# Nanobody replacements at a helical face of Alkaline shock protein 23

A methionine on a helix of Alkaline shock protein 23 from Yanshouia hominis marked this binding site, with three side chains of the starting nanobody gathered around it. Nearby lay other nonpolar residues, serines, threonines and glutamates. All structures and changes in binding described here were computed, and none was measured in the lab.

Target sequence, possibly one domain of the protein: MNERIHEGAVGTLRISKEVLVTIAGTAASEVEGVESLAASPVDFKGMLSRRSFPKAVNIALNDDMAEITLHLVLKRGVKIPVISEKVQKAVKESIQSMTAITVSKVNIFVEGIAYEAGEQQA

Starting nanobody: QVQLVESGGGLVRTGGSLRLSCAASGSISGFKFYKWYRQAPGLQREWIATILTKKIIMYASSVEGRFTGSRENEETVYLYLNNLEPEDTAVYYCEVFLVRTQKSYWGQGTQVTVSS

The two are predicted to dock like this:
Amino acid sequence: MNERIHEGAVGTLRISKEVLVTIAGTAASEVEGVESLAASPVDFKGMLSRRSFPKAVNIALNDDMAEITLHLVLKRGVKIPVISEKVQKAVKESIQSMTAITVSKVNIFVEGIAYEAGEQQA
Amino acid sequence: QVQLVESGGGLVRTGGSLRLSCAASGSISGFKFYKWYRQAPGLQREWIATILTKKIIMYASSVEGRFTGSRENEETVYLYLNNLEPEDTAVYYCEVFLVRTQKSYWGQGTQVTVSS
């Protein structure tokens, strides 16, 4: 586990990829219309698996700039471009609010759409 | 309406310890991230800790090793202040960030005074 040392106006801040993954994953999962992060099975109790954040969230750090890639499963009935934009905004704003890291890009891959329990596929 | 209340401040001698509490209440749902700040008279507010989860906590270098954050639940976090020095004298503030709404709220602060 590598920490990135960020030097700012007040002291030195160490930011790990674990911190960024947690913020990004949590922010994405809280957007209405997002069913889950895609890298793990959806918890049958409707809760996100904590193991899915590291696989569904990829962070590339360069000189206090972060490029973030997210893999999502969206809820049924949503407009993909609309939800994707909301996720991009929420992730960027959450990381920039919680850390001194600038988010240069948030890439969204929609891996699927959730099926409701009992729903039949023809 | 979201309300955030800090408590646990007081007067303590150099080398002493305090536990600060921050409790959120009101119409709050979903995940929350917490930050602790302090502001000494005549100085700018200084970030000191960010509490993301029970296990993921970040500290400013000025307090690392002496202060410990913890999280009891979604509504309550603590800041343990150890080995206090007079320069730690300040009003300590808690901020809660509601992830779903992207909005922050602050409490009124709690005074910590460290005497020689």

Residues were numbered sequentially along each chain, without an antibody numbering scheme. At the start, the nanobody's Phe33, Lys35 and Phe97 met that methionine, the target's Met98. Its CDR2 loop lay against the target's Glu18, Val19, Thr22 and Ile23, while CDR1 and CDR3 both reached the target's Thr26 and Glu30.

Each step altered the current lead, meaning the best design so far, and was compared with it. Replacements were carried forward only when they produced a new lead.

## Step 1: p.Phe31Asp

In CDR1, Phe31 rested against the target's Thr26 and Glu30 before it was replaced with aspartate. Predicted affinity fell sharply, and the variant could not be placed reliably on the target. Removing a flat ring and putting a negative charge beside Glu30 probably both contributed.

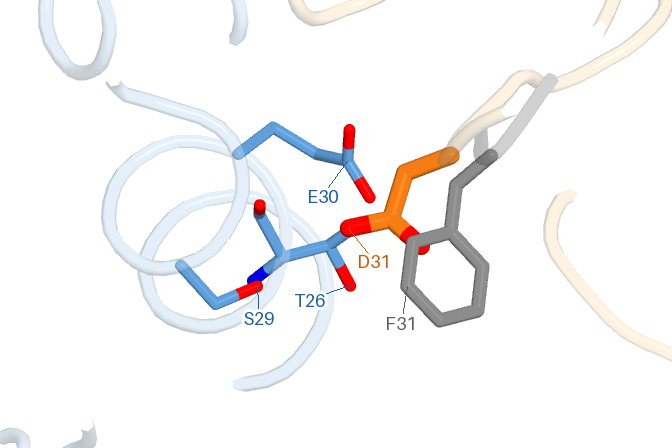
The p.Phe31Asp variant laid onto the earlier pose, with the old side chain in gray, the new one in orange and the target's Thr26, Ser29 and Glu30 in blue. The close-ups each come from a single predicted structure, whose polar contacts are dashed; a bond that most other predictions lack is treated as absent in the text.

## Step 2: p.Ile56His and p.Tyr59Val

Both replacements were in CDR2, where Ile56 touched the target's Glu18 and Thr22 and Tyr59 had no steady partner. The variant ranked higher and became the current lead. His56 kept the Thr22 contact, Val59 made no lasting contact, and the nanobody's Glu64 gained a salt bridge to the target's Arg4. Histidine may have suited this polar edge better than isoleucine, but neither replacement was tested alone.

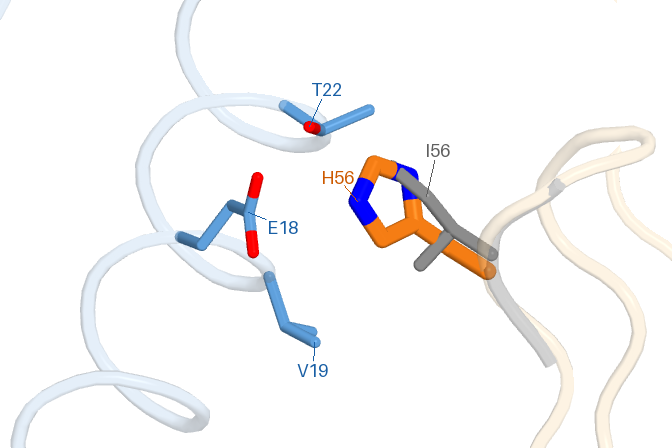
Close-up of p.Ile56His with the target's Glu18, Val19 and Thr22.

## Step 3: p.Leu52Val and p.Val99Ile

Leu52 in CDR2 now lay against the target's Ile23 and Met98, and Val99 in CDR3 against its Thr26, Ala27 and Glu30. The design with the first shortened and the second lengthened scored far below the current lead, with no dependable binding mode. Valine may have left a gap, or isoleucine may have crowded the helix.

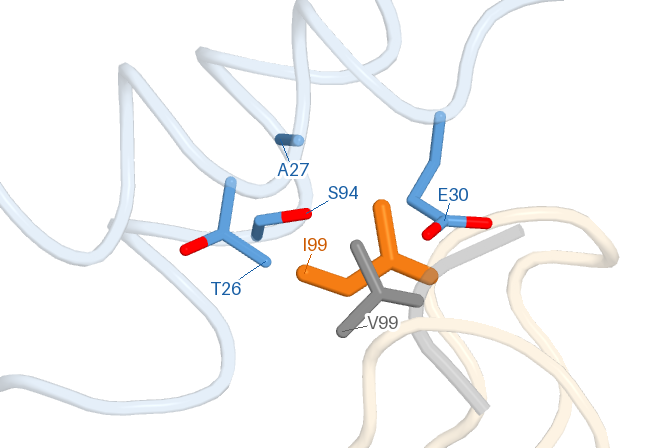
The p.Val99Ile replacement laid onto the earlier pose, beside the target's Thr26, Ala27, Glu30 and Ser94.

## Step 4: p.Phe97Met and p.Gln102Met

Two CDR3 residues became methionine. Phe97 had covered the target's Ser94, Ser97 and Met98, while Gln102 had touched its Ala90 and hydrogen-bonded to Ser94. The modelled interaction got much weaker, and its geometry became uncertain. Flexible methionines offered neither a rigid ring nor an amide, and either loss could have been responsible.

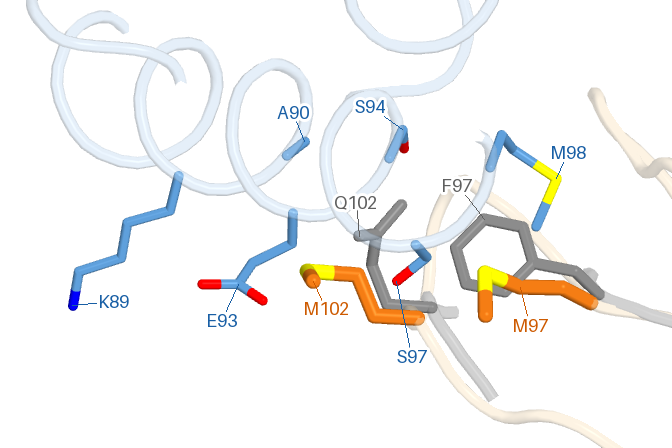
The p.Phe97Met and p.Gln102Met replacements laid onto the earlier pose, near the target's Ala90, Glu93, Ser94, Ser97 and Met98.

## Step 5: p.Arg100Gly and p.Gln102Asn

In CDR3, Arg100 formed a salt bridge with the target's Glu30, and Gln102 reached its Ala90 and Ser94. With both side chains cut back, the design ranked far lower and had no trustworthy pose. Glycine removed the charge pair and may have loosened the loop, while asparagine may have been too short to reach Ser94.

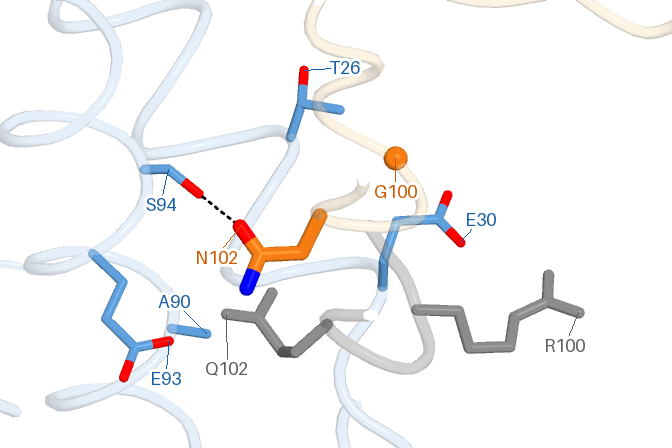
Close-up of p.Arg100Gly and p.Gln102Asn with the target's Glu30, Ala90 and Ser94.

## Step 6: p.Val99Ser

Serine took the place of Val99, which sat against the target's Thr26, Ala27 and Glu30. This replacement was expected to reduce affinity greatly, and no convincing complex emerged. A smaller, polar side chain probably could not cover the methyl groups of Thr26 and Ala27 as valine had.

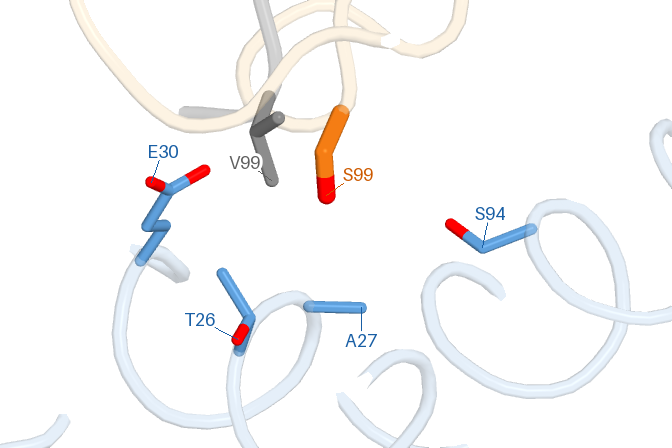
Close-up of p.Val99Ser with the target's Thr26, Ala27, Glu30 and Ser94.

## Step 7: p.Lys35His and p.His56Arg

Lys35 in CDR1 hydrogen-bonded to the backbone of the target's Ser97 and lay along its Met98, while His56 touched its Thr22. After both were replaced, predicted affinity fell steeply and the nanobody's placement was unclear. Histidine probably lacked lysine's reach to that backbone, although the long arginine could also have interfered.

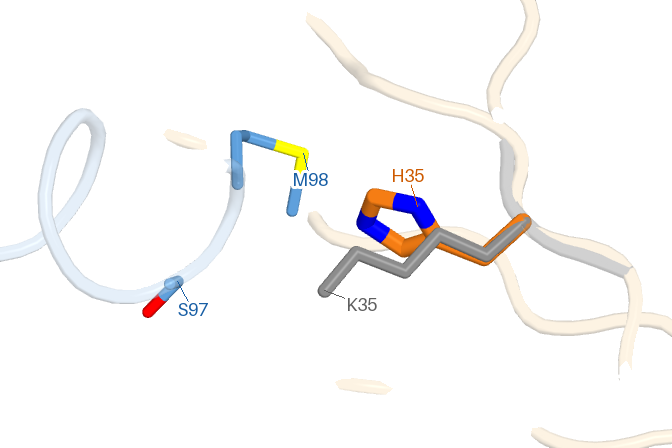
The p.Lys35His replacement laid onto the earlier pose, next to the target's Ser97 and Met98.

## Step 8: p.Lys35Tyr and p.Thr50Tyr

Tyrosines replaced Lys35, the partner of the target's Ser97 and Met98, and Thr50, a CDR2 residue that only grazed Met98. The variant scored far below the current lead and yielded no reliable pose. Two new rings may have overfilled the space around Met98. As in the previous step, the lysine's amino group was also lost, though never in isolation.

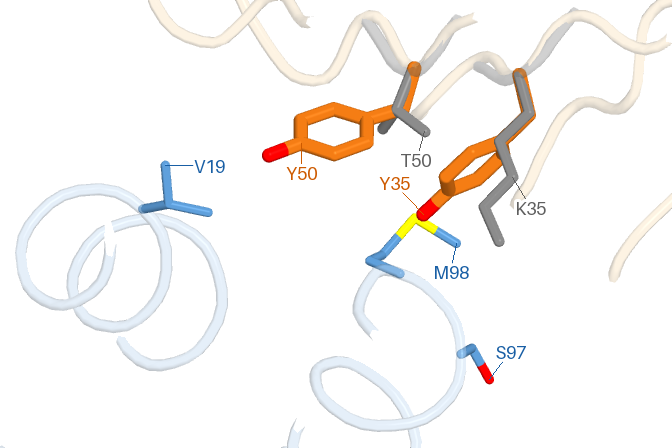
The p.Lys35Tyr and p.Thr50Tyr replacements laid onto the earlier pose, near the target's Val19, Ser97 and Met98.

## Step 9: p.Phe33Trp

Phe33 in CDR1 spanned the target's Ile23, Thr26 and Met98. Enlarging it to tryptophan made the modelled interaction much weaker and left the binding mode unresolved. The phenyl ring probably already filled this largely nonpolar space, leaving little room for an indole.

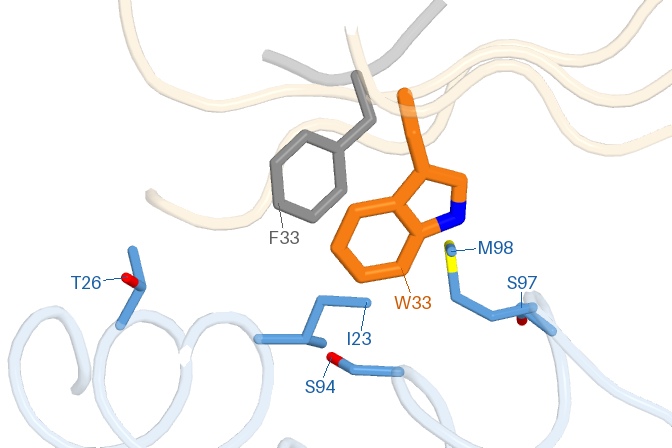
Close-up of p.Phe33Trp with the target's Ile23, Thr26 and Met98.

## Step 10: p.Phe97Tyr

This replacement added a hydroxyl to Phe97, whose ring covered the target's Ser94, Ser97 and Met98. Predicted affinity rose, making this variant the current lead.

Tyr97 kept all three contacts and hydrogen-bonded to both the side chain and the backbone of Ser94. The pose shifted: the nanobody's Gln102 gave up its own bond to Ser94 and reached the target's Glu93, and the salt bridge from its Glu64 to the target's Arg4 disappeared. Tyrosine probably suited the spot because it could cover a methionine and satisfy a serine at once.

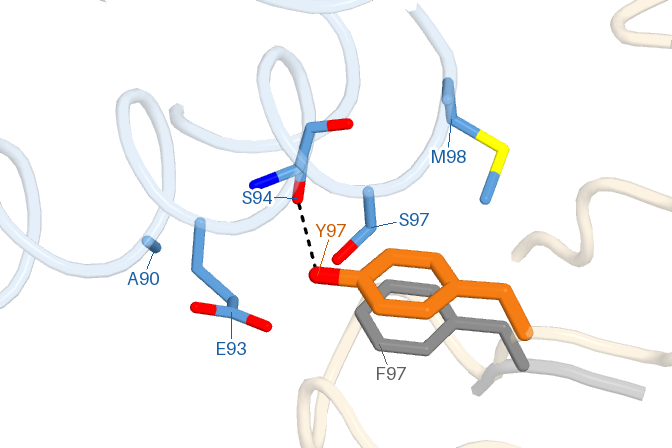
Close-up of p.Phe97Tyr with the target's Glu93, Ser94, Ser97 and Met98.

## Step 11: p.Arg100Asn

Arg100, still paired with the target's Glu30, was replaced with a short, neutral asparagine. The design ranked far lower, and no well-defined complex was predicted. This single replacement showed that the arginine mattered in the model, most likely for its positive charge and its reach.

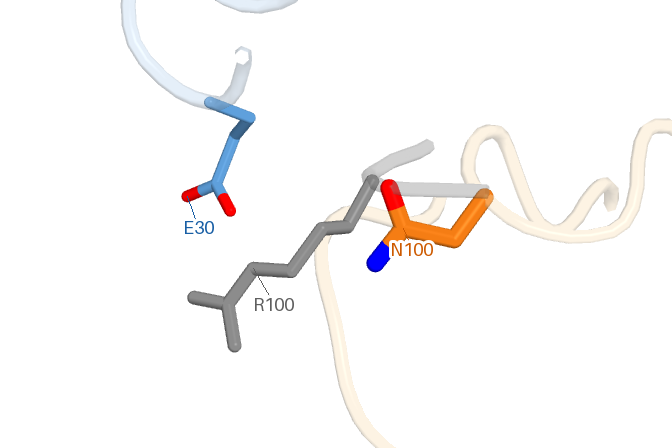
Close-up of p.Arg100Asn with the target's Glu30.

## Step 12: p.Thr53His

Thr53 in CDR2 only brushed the target's Thr22. Histidine here was expected to reduce affinity substantially, and the pose became unreliable. So light a contact did not explain the result, though the larger ring may have crowded Thr22 or disturbed the loop.

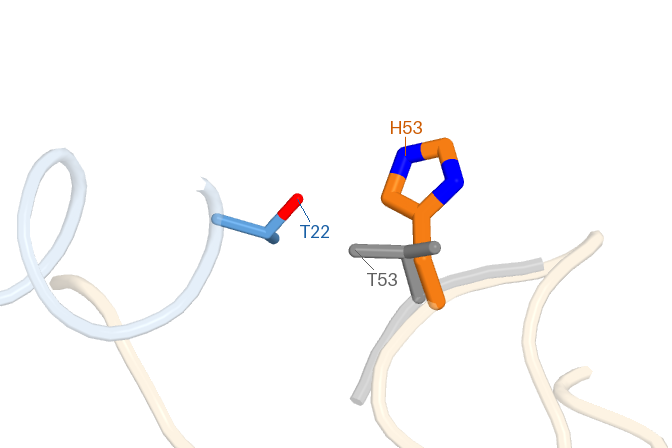
The p.Thr53His variant laid onto the earlier pose, beside the target's Thr22.

## Step 13: p.Phe31His and p.Val59Tyr

Phe31 lay against the target's Thr26 and Glu30, its backbone now hydrogen-bonded to Glu30, while Val59 had no steady partner. With histidine at the first position and the original tyrosine at the second, the variant scored above the current lead and took its place.

His31 made the same contacts as phenylalanine, and Tyr59 made no lasting ones, so the contacts did not explain the gain. A more polar ring may have suited Glu30, but the credit belonged to the pair.

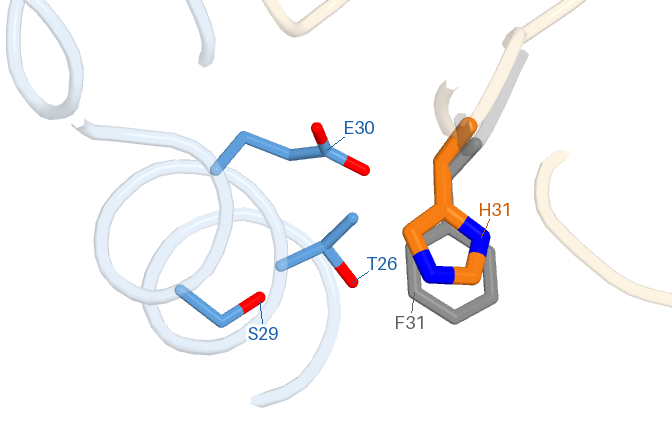
Close-up of p.Phe31His with the target's Thr26, Ser29 and Glu30.

## Step 14: p.Tyr97Gln

Glutamine replaced Tyr97, which hydrogen-bonded to the target's Ser94 and also covered its Ser97 and Met98. Predicted affinity fell a long way, leaving no credible pose. Glutamine can form hydrogen bonds too, so the shape and surface of the ring were probably essential.

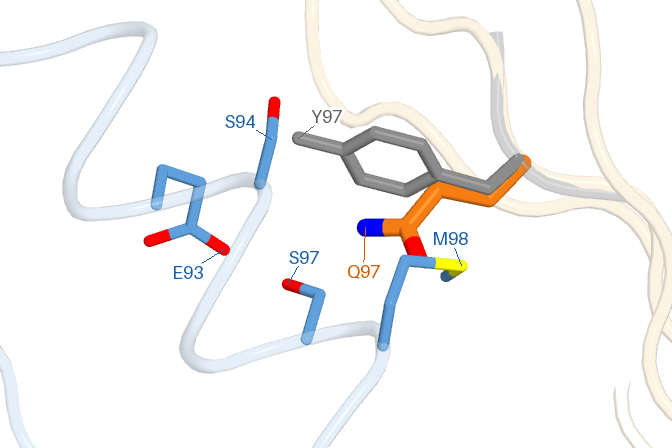
The p.Tyr97Gln variant laid onto the earlier pose, near the target's Glu93, Ser94, Ser97 and Met98.

## Step 15: p.Leu52Phe

Leu52, in contact with the target's Ile23 and Met98, was enlarged to phenylalanine. The modelled interaction got weaker. Phe52 kept both partners and added the target's Val19, while the nanobody's Met58 gained a contact with the target's Ile15. The extra contacts did not account for the decline, but the rigid ring may have fitted less comfortably than leucine.

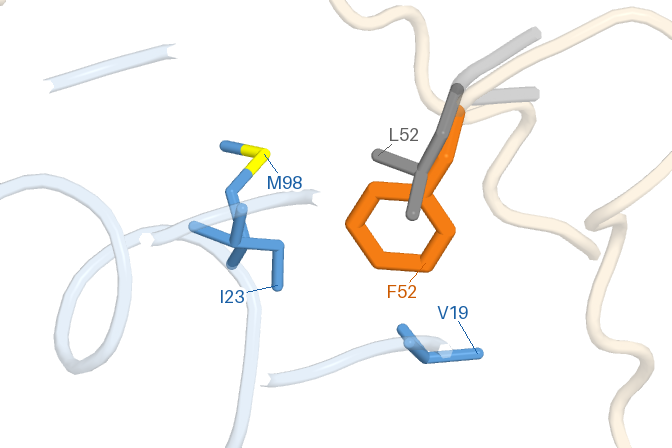
Close-up of p.Leu52Phe with the target's Val19, Ile23 and Met98.

## Step 16: p.His31Leu

His31, which met the target's Thr26 and Glu30, became leucine. The variant ranked far lower and could not be positioned with confidence. Acidic aspartate and nonpolar leucine had now both fared poorly where phenylalanine and histidine were accommodated, which suggested a preference for a flat ring.

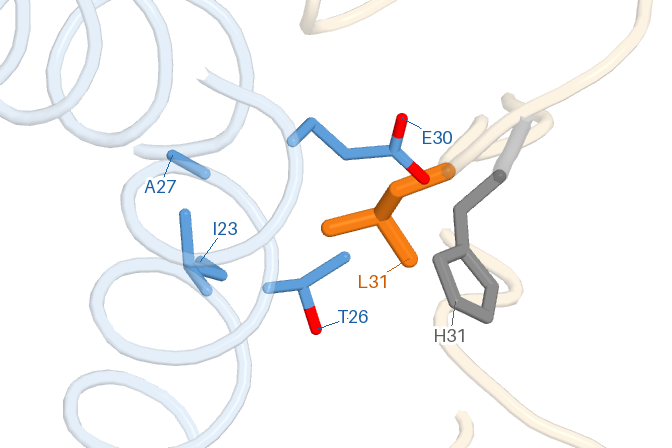
The p.His31Leu variant laid onto the earlier pose, beside the target's Ile23, Thr26, Ala27 and Glu30.

## Step 17: p.Lys54Glu and p.Leu98Ile

Neither Lys54 in the nanobody's CDR2 nor Leu98 in its CDR3 touched the target consistently. Replacing both left predicted affinity about level, and the current lead stayed. The new side chains also lacked steady partners, which probably explained why even a charge reversal was tolerated.

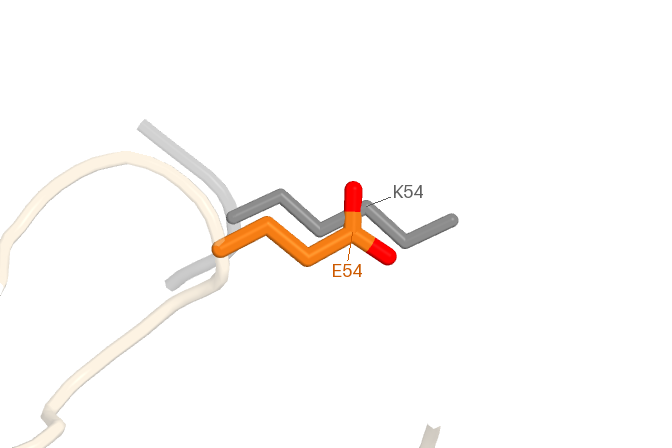
Close-up of p.Lys54Glu, with no target residue near enough to be drawn.

## Step 18: p.Met58Gly and p.Tyr97Trp

Met58 in CDR2 leaned on the target's Val19, and Tyr97 engaged its Ser94, Ser97 and Met98. The design carrying glycine and tryptophan scored below the current lead.

In a shifted pose, Trp97 kept those three partners and added the target's Glu93, but of the two bonds to Ser94 it lost the one to the backbone. Gly58 only skimmed the target's Leu13, and the framework's Trp47 lost contact with the target's Glu7. Either the bulkier ring or the uncovering of Val19 could have caused the decline.

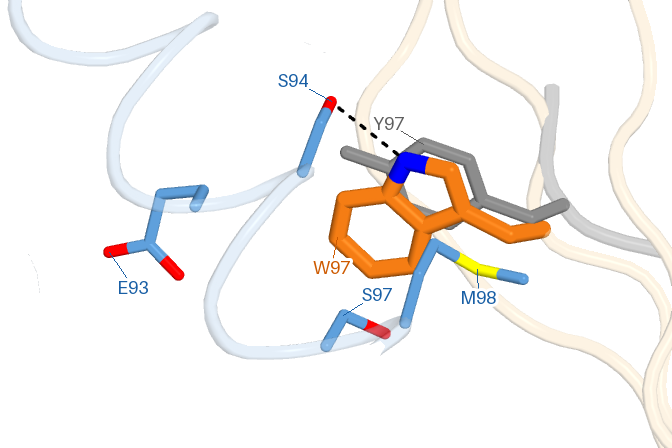
Close-up of p.Tyr97Trp with the target's Glu93, Ser94, Ser97 and Met98.

## Step 19: p.His31Phe and p.Tyr97Phe

His31, at the target's Thr26 and Glu30, and Tyr97, at its Ser94, Ser97 and Met98, both returned to phenylalanine. Predicted affinity fell sharply. Phe31 reproduced the histidine's contacts, whereas Phe97 kept the packing but lost both hydrogen bonds, and the nanobody's Gln102 bonded to Ser94 again. The result supported the value of the two polar rings together, without showing how much each supplied.

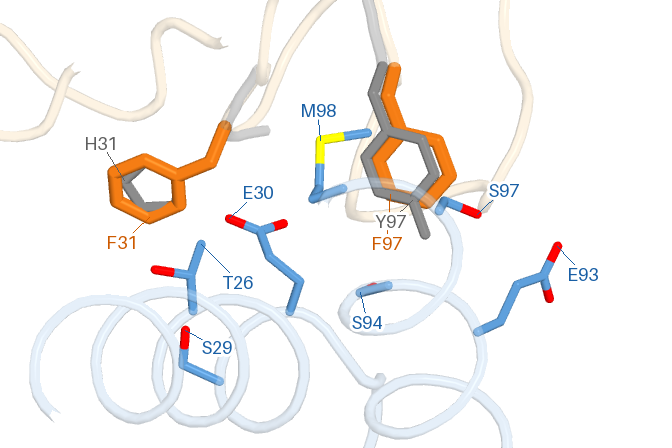
Close-up of p.His31Phe and p.Tyr97Phe with the target's Thr26, Glu30, Ser94, Ser97 and Met98.

## The final design

The best design came from step 13 and differed from the start by p.Phe31His, p.Ile56His and p.Phe97Tyr. It ranked far higher than the starting nanobody and had a confidently predicted interface. In that model, His56 hydrogen-bonded to the target's Glu18, and the framework's Trp47 rested on the target's His6 and Glu7.

Final nanobody: QVQLVESGGGLVRTGGSLRLSCAASGSISGHKFYKWYRQAPGLQREWIATILTKKHIMYASSVEGRFTGSRENEETVYLYLNNLEPEDTAVYYCEVYLVRTQKSYWGQGTQVTVSS

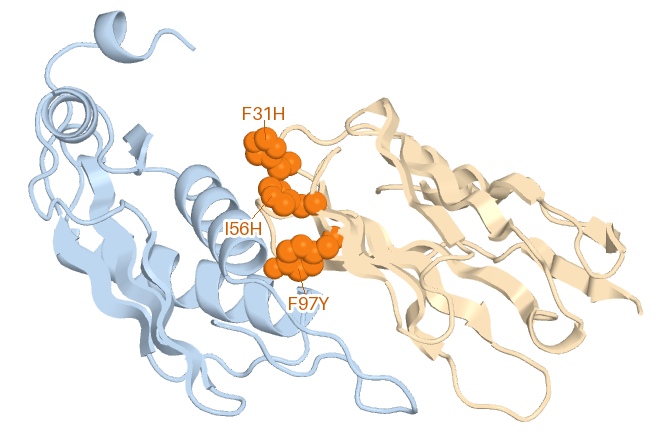
The whole final complex, with the target in pale blue, the nanobody in pale orange and the side chains that differ from the start as orange spheres.

## What the predictions favored at this site

The predictions favored closely fitted nonpolar side chains at the center. The nanobody's Phe33 and Leu52 covered the target's Ile23 and Met98, and its Val99 covered the target's Thr26 and Ala27. Larger rings at binder positions 33 and 52 ranked lower, as did serine at 99.

Around that center, they favored side chains that combined packing with polar character. The clearest cases were tyrosine at binder position 97, facing the target's Ser94, and arginine at 100, facing its Glu30. Position 31 appeared to need a flat ring, with histidine in the best design. Lys35 at the target's Ser97 backbone, His56 at its Glu18, Met58 at its Val19 and Gln102 at its Ala90 and Glu93 were also retained, though they were only ever changed in pairs.

The changes to avoid, on these predictions, were an acid beside the target's Glu30, loss of the arginine paired with it, loss of the ring at binder position 31 or 97, and histidine in place of the nanobody's Thr53. Binder positions 54 and 98, which had no steady target contacts, tolerated the replacements tried.